# Designing a nanobody against IscX

The target was the bacterial Fe-S assembly protein IscX: MTRPIPHPASRFSWDNETAIVRALEAAYPRVSRFNLTPEKLEEMIRSLPGFMNGSGPPDDDIFNRLIIQWIDLDEDDDDGRWDAGA

The starting nanobody, numbered sequentially rather than by an antibody scheme: QVQLQESGGGLVQAGGSLRLSCAASGSTSSISITGWYRQAPGKQRELVAVIHRERTNYADSVKGRFTISRDNAKNTVYLQMDSLRPEDTAVYYCNAFTRVDGPSLYWGQGTQVTVSS

Predicted starting complex, target first:
């Protein structure tokens, strides 16, 4: 399996929640944001291109903030994750 | 700086209904998304419903039974819970997300809902 030629990517870590959320949307555009455990979400984040592994999450509430910010992305308004009948 | 106060919890028989209220005060014009979460004993807190502008979304376990709505004149978000089941028993929390001074999530204190058989 050949890897595509990488383009330069921004580097980011736990201190840049906007970058994490943008990268999550790019990597997982069709994943349900409901019922993600903190453990699964951390695993997804640590696997993001450009994420700098080297420290743990800074606090216990970060995963709740990230989920809400991910739901609140502007491109979410029309991406098909919203319940059409709700 | 947003403060949230839940109300409307209580004891109800299965099949019954409750309406929870989440009253917001402070910098309420900065709120972009409001949600309801719940936490049953021994379980992780789970997202139940969210409202963003005119759009809503629900956990599969509550679709068709719960309705989130907003009254901007009262700065209050509601969770109408119909056809309640014993498994809906939990402490219900509202939260509000703002971006004005960076991403901030504010939580209420919670209101207990108990659904008896």
């Amino acid at each position: 399996m050949t890897r595509p030629i990488p383009h330069p990517a921004s580097r980011f870590s736990w201190d840049n929640e906007t970058a994490i959320v943008r990268a999550l949307e790019a990597a997982y555009p069709r994943v349900s944001r409901f019922n993600l455990t903190p453990e699964k979400l951390e695993e997804m984040i640590r696997s993001l291109p450009g994420f700098m592994n080297g420290s743990g999450p800074p606090d216990d509430d970060i995963f709740n903030r990230l989920i809400i910010q991910w739901i609140d992305l502007d491109e979410d308004d029309d991406d098909g994750r919203w319940d059409a009948g709700a | 700086q947003v403060q949230l106060q839940e109300s409307g919890g209580g004891l109800v028989q299965a099949g019954g209904s409750l309406r929870l209220s989440c009253a917001a005060s402070g910098s309420t014009s900065s709120i972009s998304i409001t949600g309801w979460y719940r936490q049953a004993p021994g379980k992780q807190r789970e997202l139940v419903a969210v409202i963003h502008r005119e759009r809503t979304n629900y956990a599969d376990s509550v679709k068709g039974r719960f309705t989130i709505s907003r009254d901007n004149a009262k700065n209050t978000v509601y969770l109408q819970m119909d056809s309640l089941r014993p498994e809906d028993t939990a402490v219900y929390y509202c939260n509000a997300f703002t971006r004005v001074d960076g991403p901030s999530l504010y939580w209420g204190q919670g209101t207990q809902v108990t659904v008896s058989s």

All structures and changes in binding came from prediction, not measurement.

## 1. S32F and R55G

In our computational screen, S32F with R55G was predicted to weaken binding. In CDR2, Arg55 had formed a salt bridge and a backbone hydrogen bond with the target's Asp77 and rested against its Trp82. Glycine kept none of this, and Phe32 in CDR1 found no lasting partner. The binder shifted, and its His52 lost a hydrogen bond to the target's Asp72. Removing a positive charge from this acidic surface was a plausible cause.

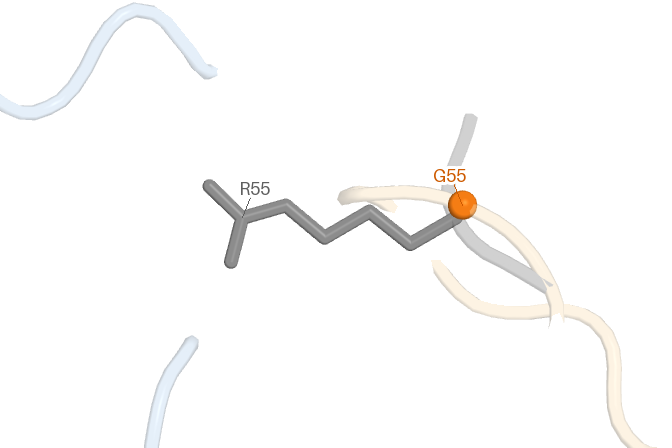
R55G, with the old binder overlaid on the new pose, old side chain in gray and new in orange; no target residue (blue in these close-ups) is near enough to appear. These views use one predicted model apiece and draw its polar contacts as dashes; the text follows the consensus of the predictions, so the two can differ.

## 2. H52Y and R55T

The H52Y/R55T variant's predicted binding fell below that of the current lead, still the starting design. In CDR2, His52 had contacted the target's Asp72 and Trp82; the larger tyrosine instead met Ile71, Asp74 and Glu75. Thr55 made no steady contact, and the pose moved. New interactions, including a salt bridge from the binder's Arg53 to the target's Glu75, apparently did not repay the losses.

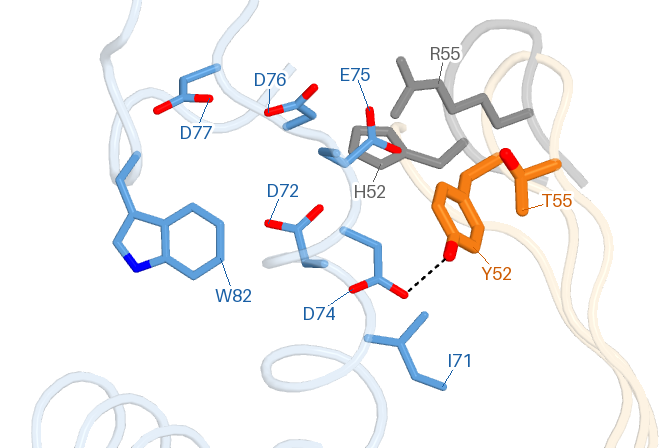
H52Y and R55T near the target's Asp72, Asp74, Glu75, Asp77 and Trp82.

## 3. V50D and R53Y

Next came V50D with R53Y, which was predicted to hurt binding badly. No reliable pose emerged. Of these CDR2 residues, Val50 had sat against the target's Ile71 and Trp82, and Arg53 had paired with its Asp77. Burying a carboxylate against hydrophobic groups is costly, particularly on an acidic target, so V50D was a likely culprit, though it was not tested alone.

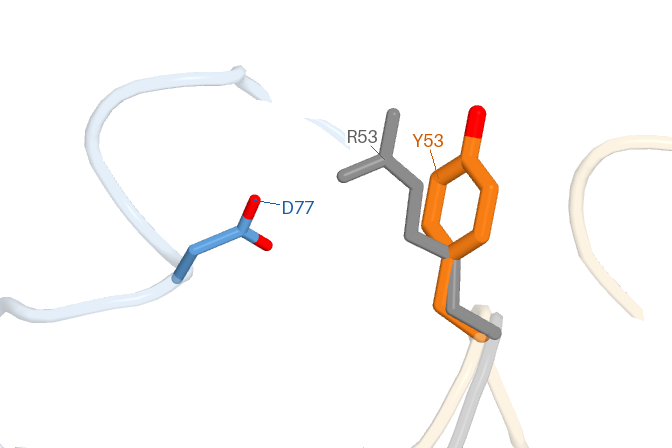
R53Y beside the target's Asp77, with the variant overlaid on the earlier pose.

## 4. P103K

Relative to the current lead, P103K was predicted to bind worse. Pro103 in CDR3 had lain against the target's Glu17 and Gln69, whereas lysine only grazed Gln69. The binder's Arg55 also lost its salt bridge to the target's Asp77, although Arg53 gained one to Asp76. Positive charge was thus no general remedy; proline's compact, rigid ring may have fitted this spot better.

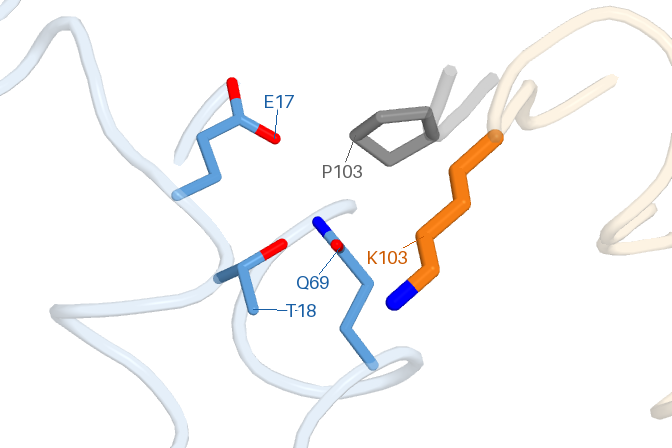
P103K near the target's Glu17, Thr18 and Gln69.

## 5. F97G and L105F

F97G with L105F was predicted to weaken binding, and the complex could not be modelled with confidence. These CDR3 residues had covered a target helix, Phe97 at Ile68 and Gln69, and Leu105 at Asn64, Arg65 and Ile68. Glycine removed one hydrophobic side chain while phenylalanine enlarged the other, and either could have spoiled the fit around the target's Ile68.

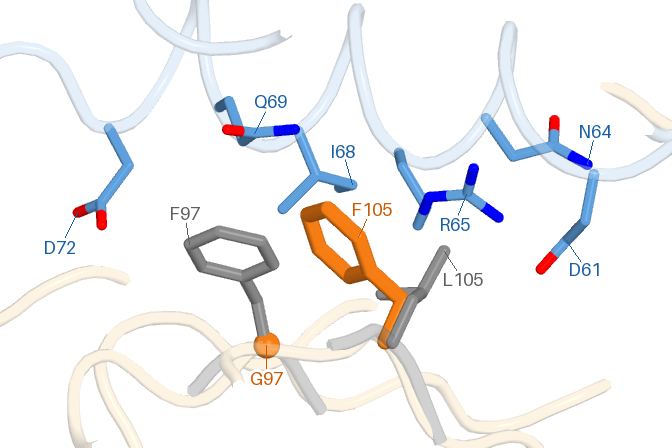
F97G and L105F overlaid on the earlier pose, near the target's Asn64, Arg65, Ile68 and Gln69.

## 6. R55N, T56W and N57Y

The R55N/T56W/N57Y variant's computed binding paralleled the current lead's, and it was not kept. In CDR2, Asn55 gave up the salt bridge but still hydrogen-bonded to the target's Asp77 and touched its Trp82. Trp56 paired backbone to backbone with the target's Asp83, and Tyr57 exchanged a hydrogen bond to Arg81 for one to Asn35. Gains and losses seemed to cancel, so arginine at 55 was dispensable in this combination.

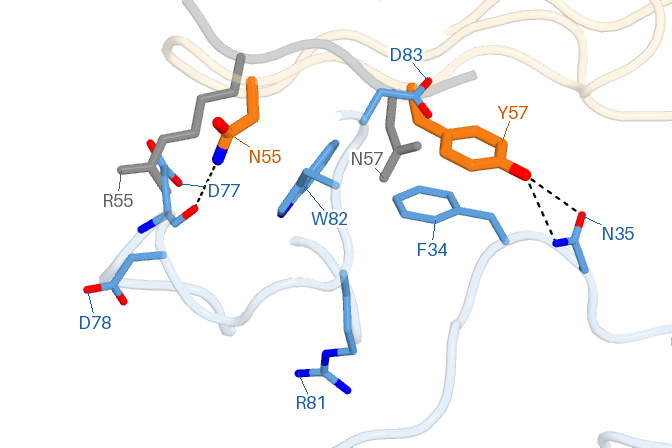
R55N and N57Y near the target's Phe34, Asn35, Asp77, Trp82 and Asp83.

## 7. L105Q

Consider L105Q, which was expected to hurt binding severely. No dependable pose was found. Leucine had covered the target's Ile68 and nestled against its Asn64 and Arg65. Glutamine is similar in size but polar, so this single replacement suggested that the site needed a hydrophobic side chain.

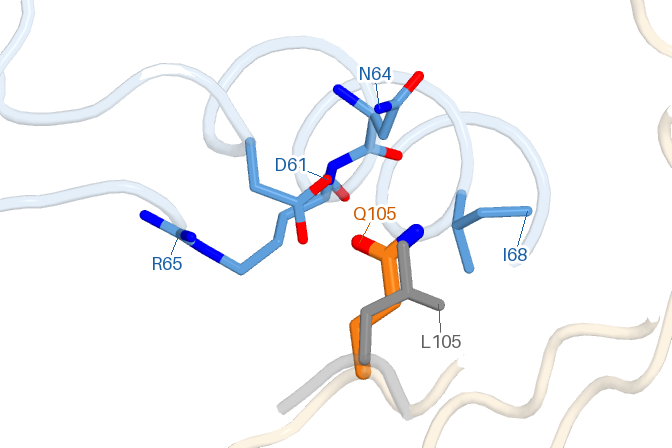
L105Q overlaid on the earlier pose, near the target's Asp61, Asn64, Arg65 and Ile68.

## 8. R55F, N95Y and F97S

Relative to the current lead, R55F with N95Y and F97S was predicted to bind far worse. The pose was uncertain. Phe55 could not reproduce arginine's polar bonds to the target's Asp77. In CDR3, Ser97 removed a ring from the target's Ile68 and Gln69, while Tyr95 added bulk where asparagine had only brushed Ile68. The three effects could not be separated.

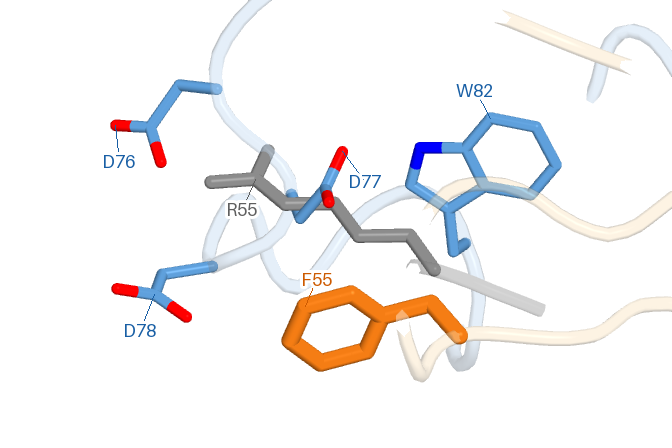
R55F near the target's Asp76, Asp77, Asp78 and Trp82.

## 9. I33V

In our computational screen, I33V was predicted to strengthen binding, and it became the current lead. Ile33 in CDR1 had touched the target's Ile71; valine, one carbon smaller, reached Ile68, Ile71 and Asp72. The binder's Phe97 also gained contact with the target's Asp72, and Tyr58 with Asp83, although Pro103 left Gln69. Trimming the side chain perhaps let the helix sit closer while keeping the contact hydrophobic.

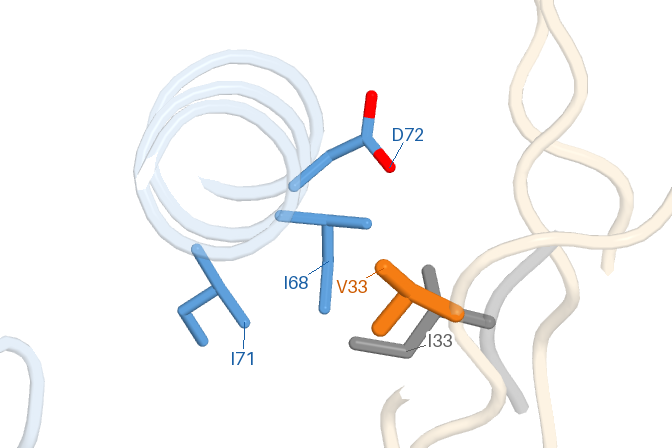
I33V beside the target's Ile68, Ile71 and Asp72.

## 10. S32R, H52K and S104T

The S32R/H52K/S104T variant was predicted to outperform the current lead, and all three replacements were carried forward. Arg32 turned serine's hydrogen bond to the target's Asp72 into a salt bridge. Lys52 bridged to the same aspartate, hydrogen-bonded to the backbone of Asp72 and Asp74, and kept histidine's contact with Trp82. Position 104 in CDR3 had no steady partner before or after. The two positive charges offered the likeliest explanation, though neither was isolated.

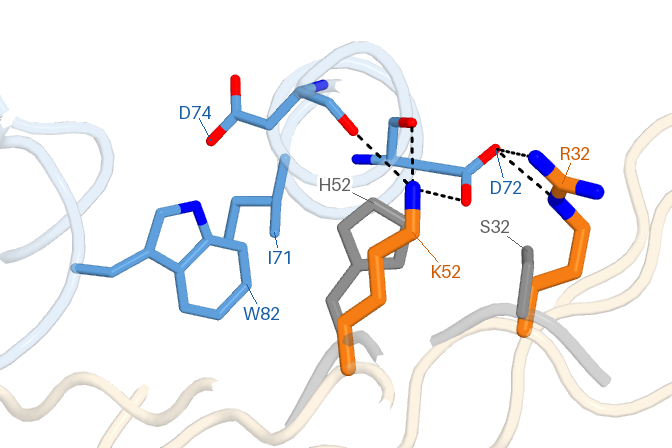
S32R and H52K near the target's Ile71, Asp72, Asp74 and Trp82.

## 11. R53S

Now take R53S, which left predicted binding about the same and was not adopted. In the current lead, Arg53 formed a salt bridge with the target's Asp76, and serine put nothing in its place. That bridge evidently contributed little, perhaps because charge pairs on a flexible loop compete with water.

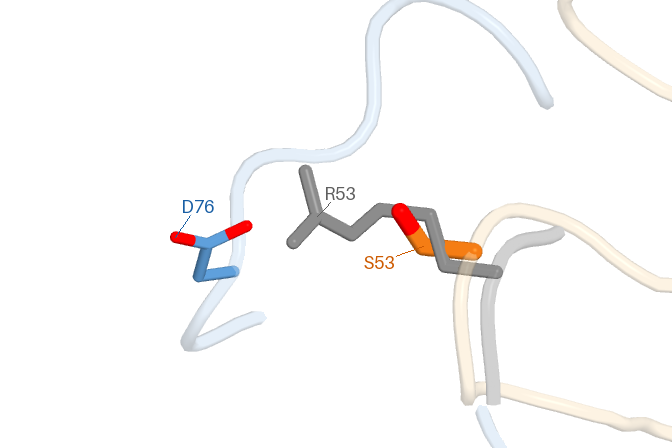
R53S beside the target's Asp76.

## 12. N57Y

Relative to the current lead, N57Y was expected to bind worse. Asn57 had touched the target's Phe34 and Trp82 and hydrogen-bonded to the backbone of Arg81. Tyrosine kept both aromatic contacts and reached Asp83, but made no hydrogen bond. Its bulk may have been awkward here; in variant 6, different neighbors and a bond to the target's Asn35 could have compensated.

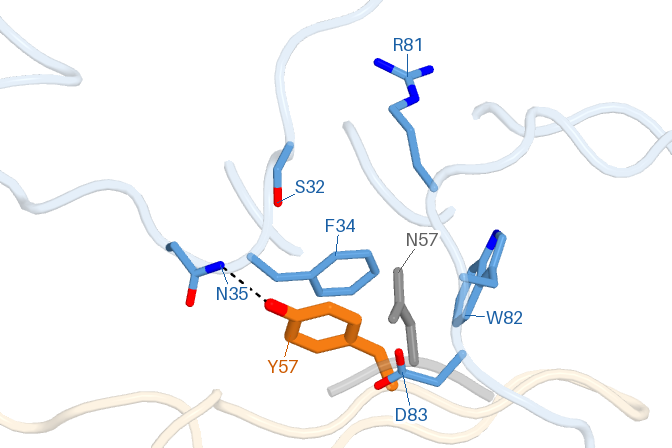
N57Y near the target's Phe34, Arg81, Trp82 and Asp83.

## 13. V33N and A59F

V33N with A59F was predicted to weaken binding greatly. Val33 had fitted against the target's Ile68 and Asp72, which the polar asparagine only skimmed. In CDR2, Phe59 gained nothing over alanine and scarcely reached the target's Asn35, while the binder's Tyr58 lost contact with the target's Asp83. Poorer hydrophobic packing at 33 probably contributed, but added bulk at 59 may have too.

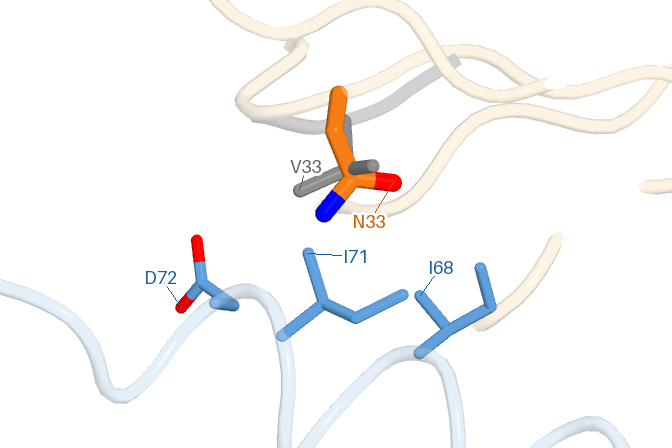
V33N beside the target's Ile68, Ile71 and Asp72.

## 14. R32Y, V33L and R55K

The R32Y/V33L/R55K variant's modelled binding fell far short of the current lead's. Tyr32 reduced the salt bridge with the target's Asp72 to a hydrogen bond, and Leu33 kept Ile68 but lost Asp72. Lys55 stayed on the target's Trp82, moving its backbone hydrogen bond from Asp76 to Glu75. The binder's Lys52 also lost its bonds to the target backbone. Together, the replacements seemed to loosen the network around the target's Asp72.

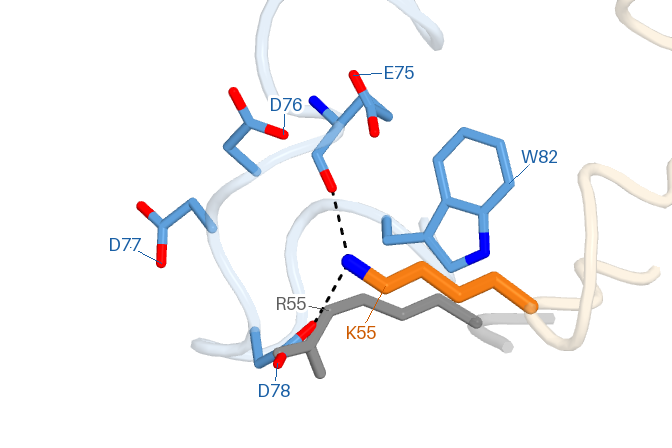
R55K near the target's Glu75, Asp76, Asp77, Asp78 and Trp82.

## 15. R53G and N57G

Turn to R53G with N57G, which was predicted to help binding and became the current lead. Gly53 gave up the salt bridge to the target's Asp76, which variant 11 had suggested was expendable. Gly57 lost the hydrogen bond to the target's Arg81 and only grazed Phe34, Trp82 and Asp83. However, the backbones of the binder's Tyr58 and Asp60 gained hydrogen bonds to the target's Asp83 and Asn35, respectively. Removing side chains may have let this strand approach more closely, although neither glycine was tested alone.

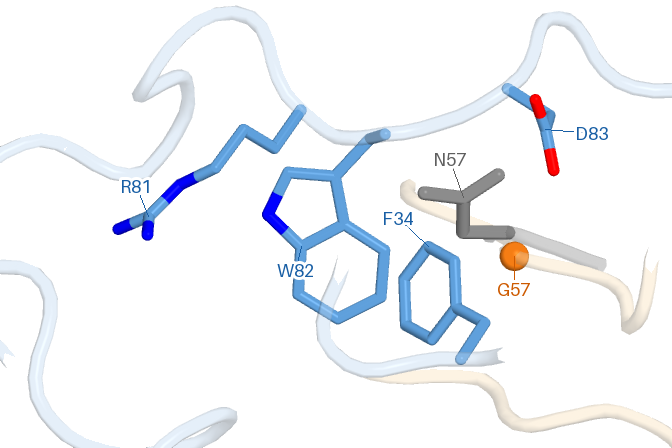
N57G near the target's Phe34, Arg81, Trp82 and Asp83.

## 16. R32S and L105V

Relative to the current lead, R32S with L105V was predicted to bind worse. Restoring serine at 32 left a hydrogen bond to the target's Asp72 in place of the salt bridge. Val105 retained the target's Arg65 but no longer reached Asn64 or Ile68. Lost charge and shortened reach were both plausible causes.

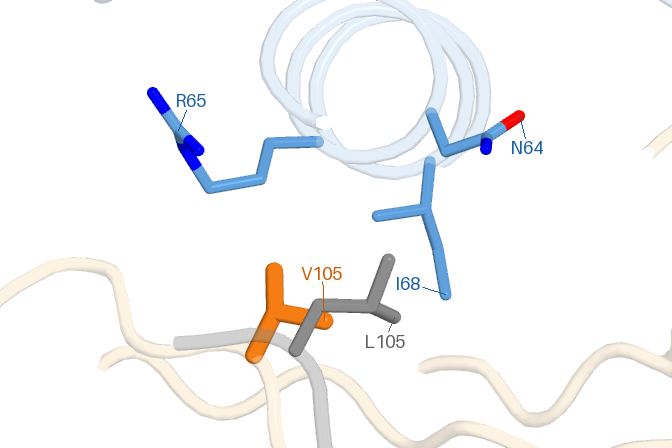
L105V beside the target's Asn64, Arg65 and Ile68.

## 17. V33T, F97V and R99Y

In our computational screen, V33T with F97V and R99Y was predicted to weaken binding. Thr33 kept valine's contacts and added a hydrogen bond to the target's Asp72, while Val97 lost touch with Gln69. In CDR3, Tyr99 gave up arginine's salt bridge to the target's Asp72, and the binder's Lys52 lost its bridge too. The new hydrogen bonds apparently could not offset the lost charge pairing and packing.

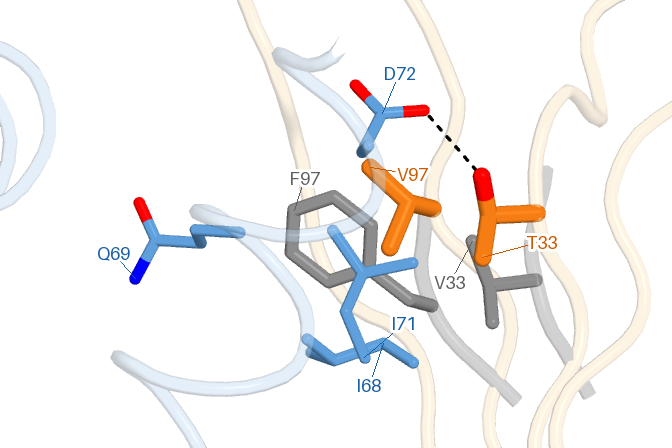
V33T and F97V near the target's Ile68, Gln69, Ile71 and Asp72.

## What IscX wants from a binder

The best design came from variant 15 and carried S32R, I33V, H52K, R53G, N57G and S104T. It had a confidently modelled interface and was predicted to bind far better than the start.

Its sequence was: QVQLQESGGGLVQAGGSLRLSCAASGSTSSIRVTGWYRQAPGKQRELVAVIKGERTGYADSVKGRFTISRDNAKNTVYLQMDSLRPEDTAVYYCNAFTRVDGPTLYWGQGTQVTVSS

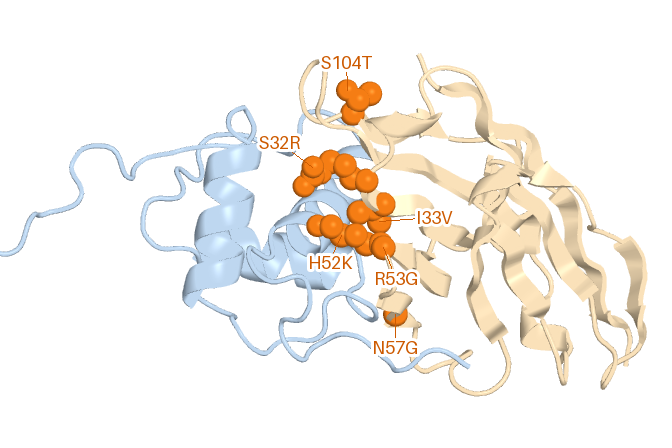
The final complex, with the target pale blue, the binder pale orange and side chains differing from the start as orange spheres.

The predictions favored positive charge focused on the target's Asp72, supplied by the binder's Arg32, Lys52 and Arg99. Charge was expendable at binder position 53 and unhelpful at 103, where proline fared better.

They also favored well-fitted hydrophobic side chains over the target's Ile68: a small valine at 33, phenylalanine at 97 and leucine at 105. The binder's Val50 covered the target's Phe34, Ile71 and Trp82, and Arg55 lay against Trp82 while pairing with the acidic loop. Glycine at 57, introduced with glycine at 53, accompanied backbone hydrogen bonds to the target's Asn35 and Asp83. In the framework, Leu47 met the target's Phe34, Lys63 its Asp83, and Trp107 its Asp61 and Asn64.

The predictions argued most directly against a polar side chain at 105, lysine at 103 and tyrosine alone at 57. Combined replacements also cautioned against an acid at 50, a larger or polar residue at 33, a smaller one at 97, and removing positive charge around the target's Asp72.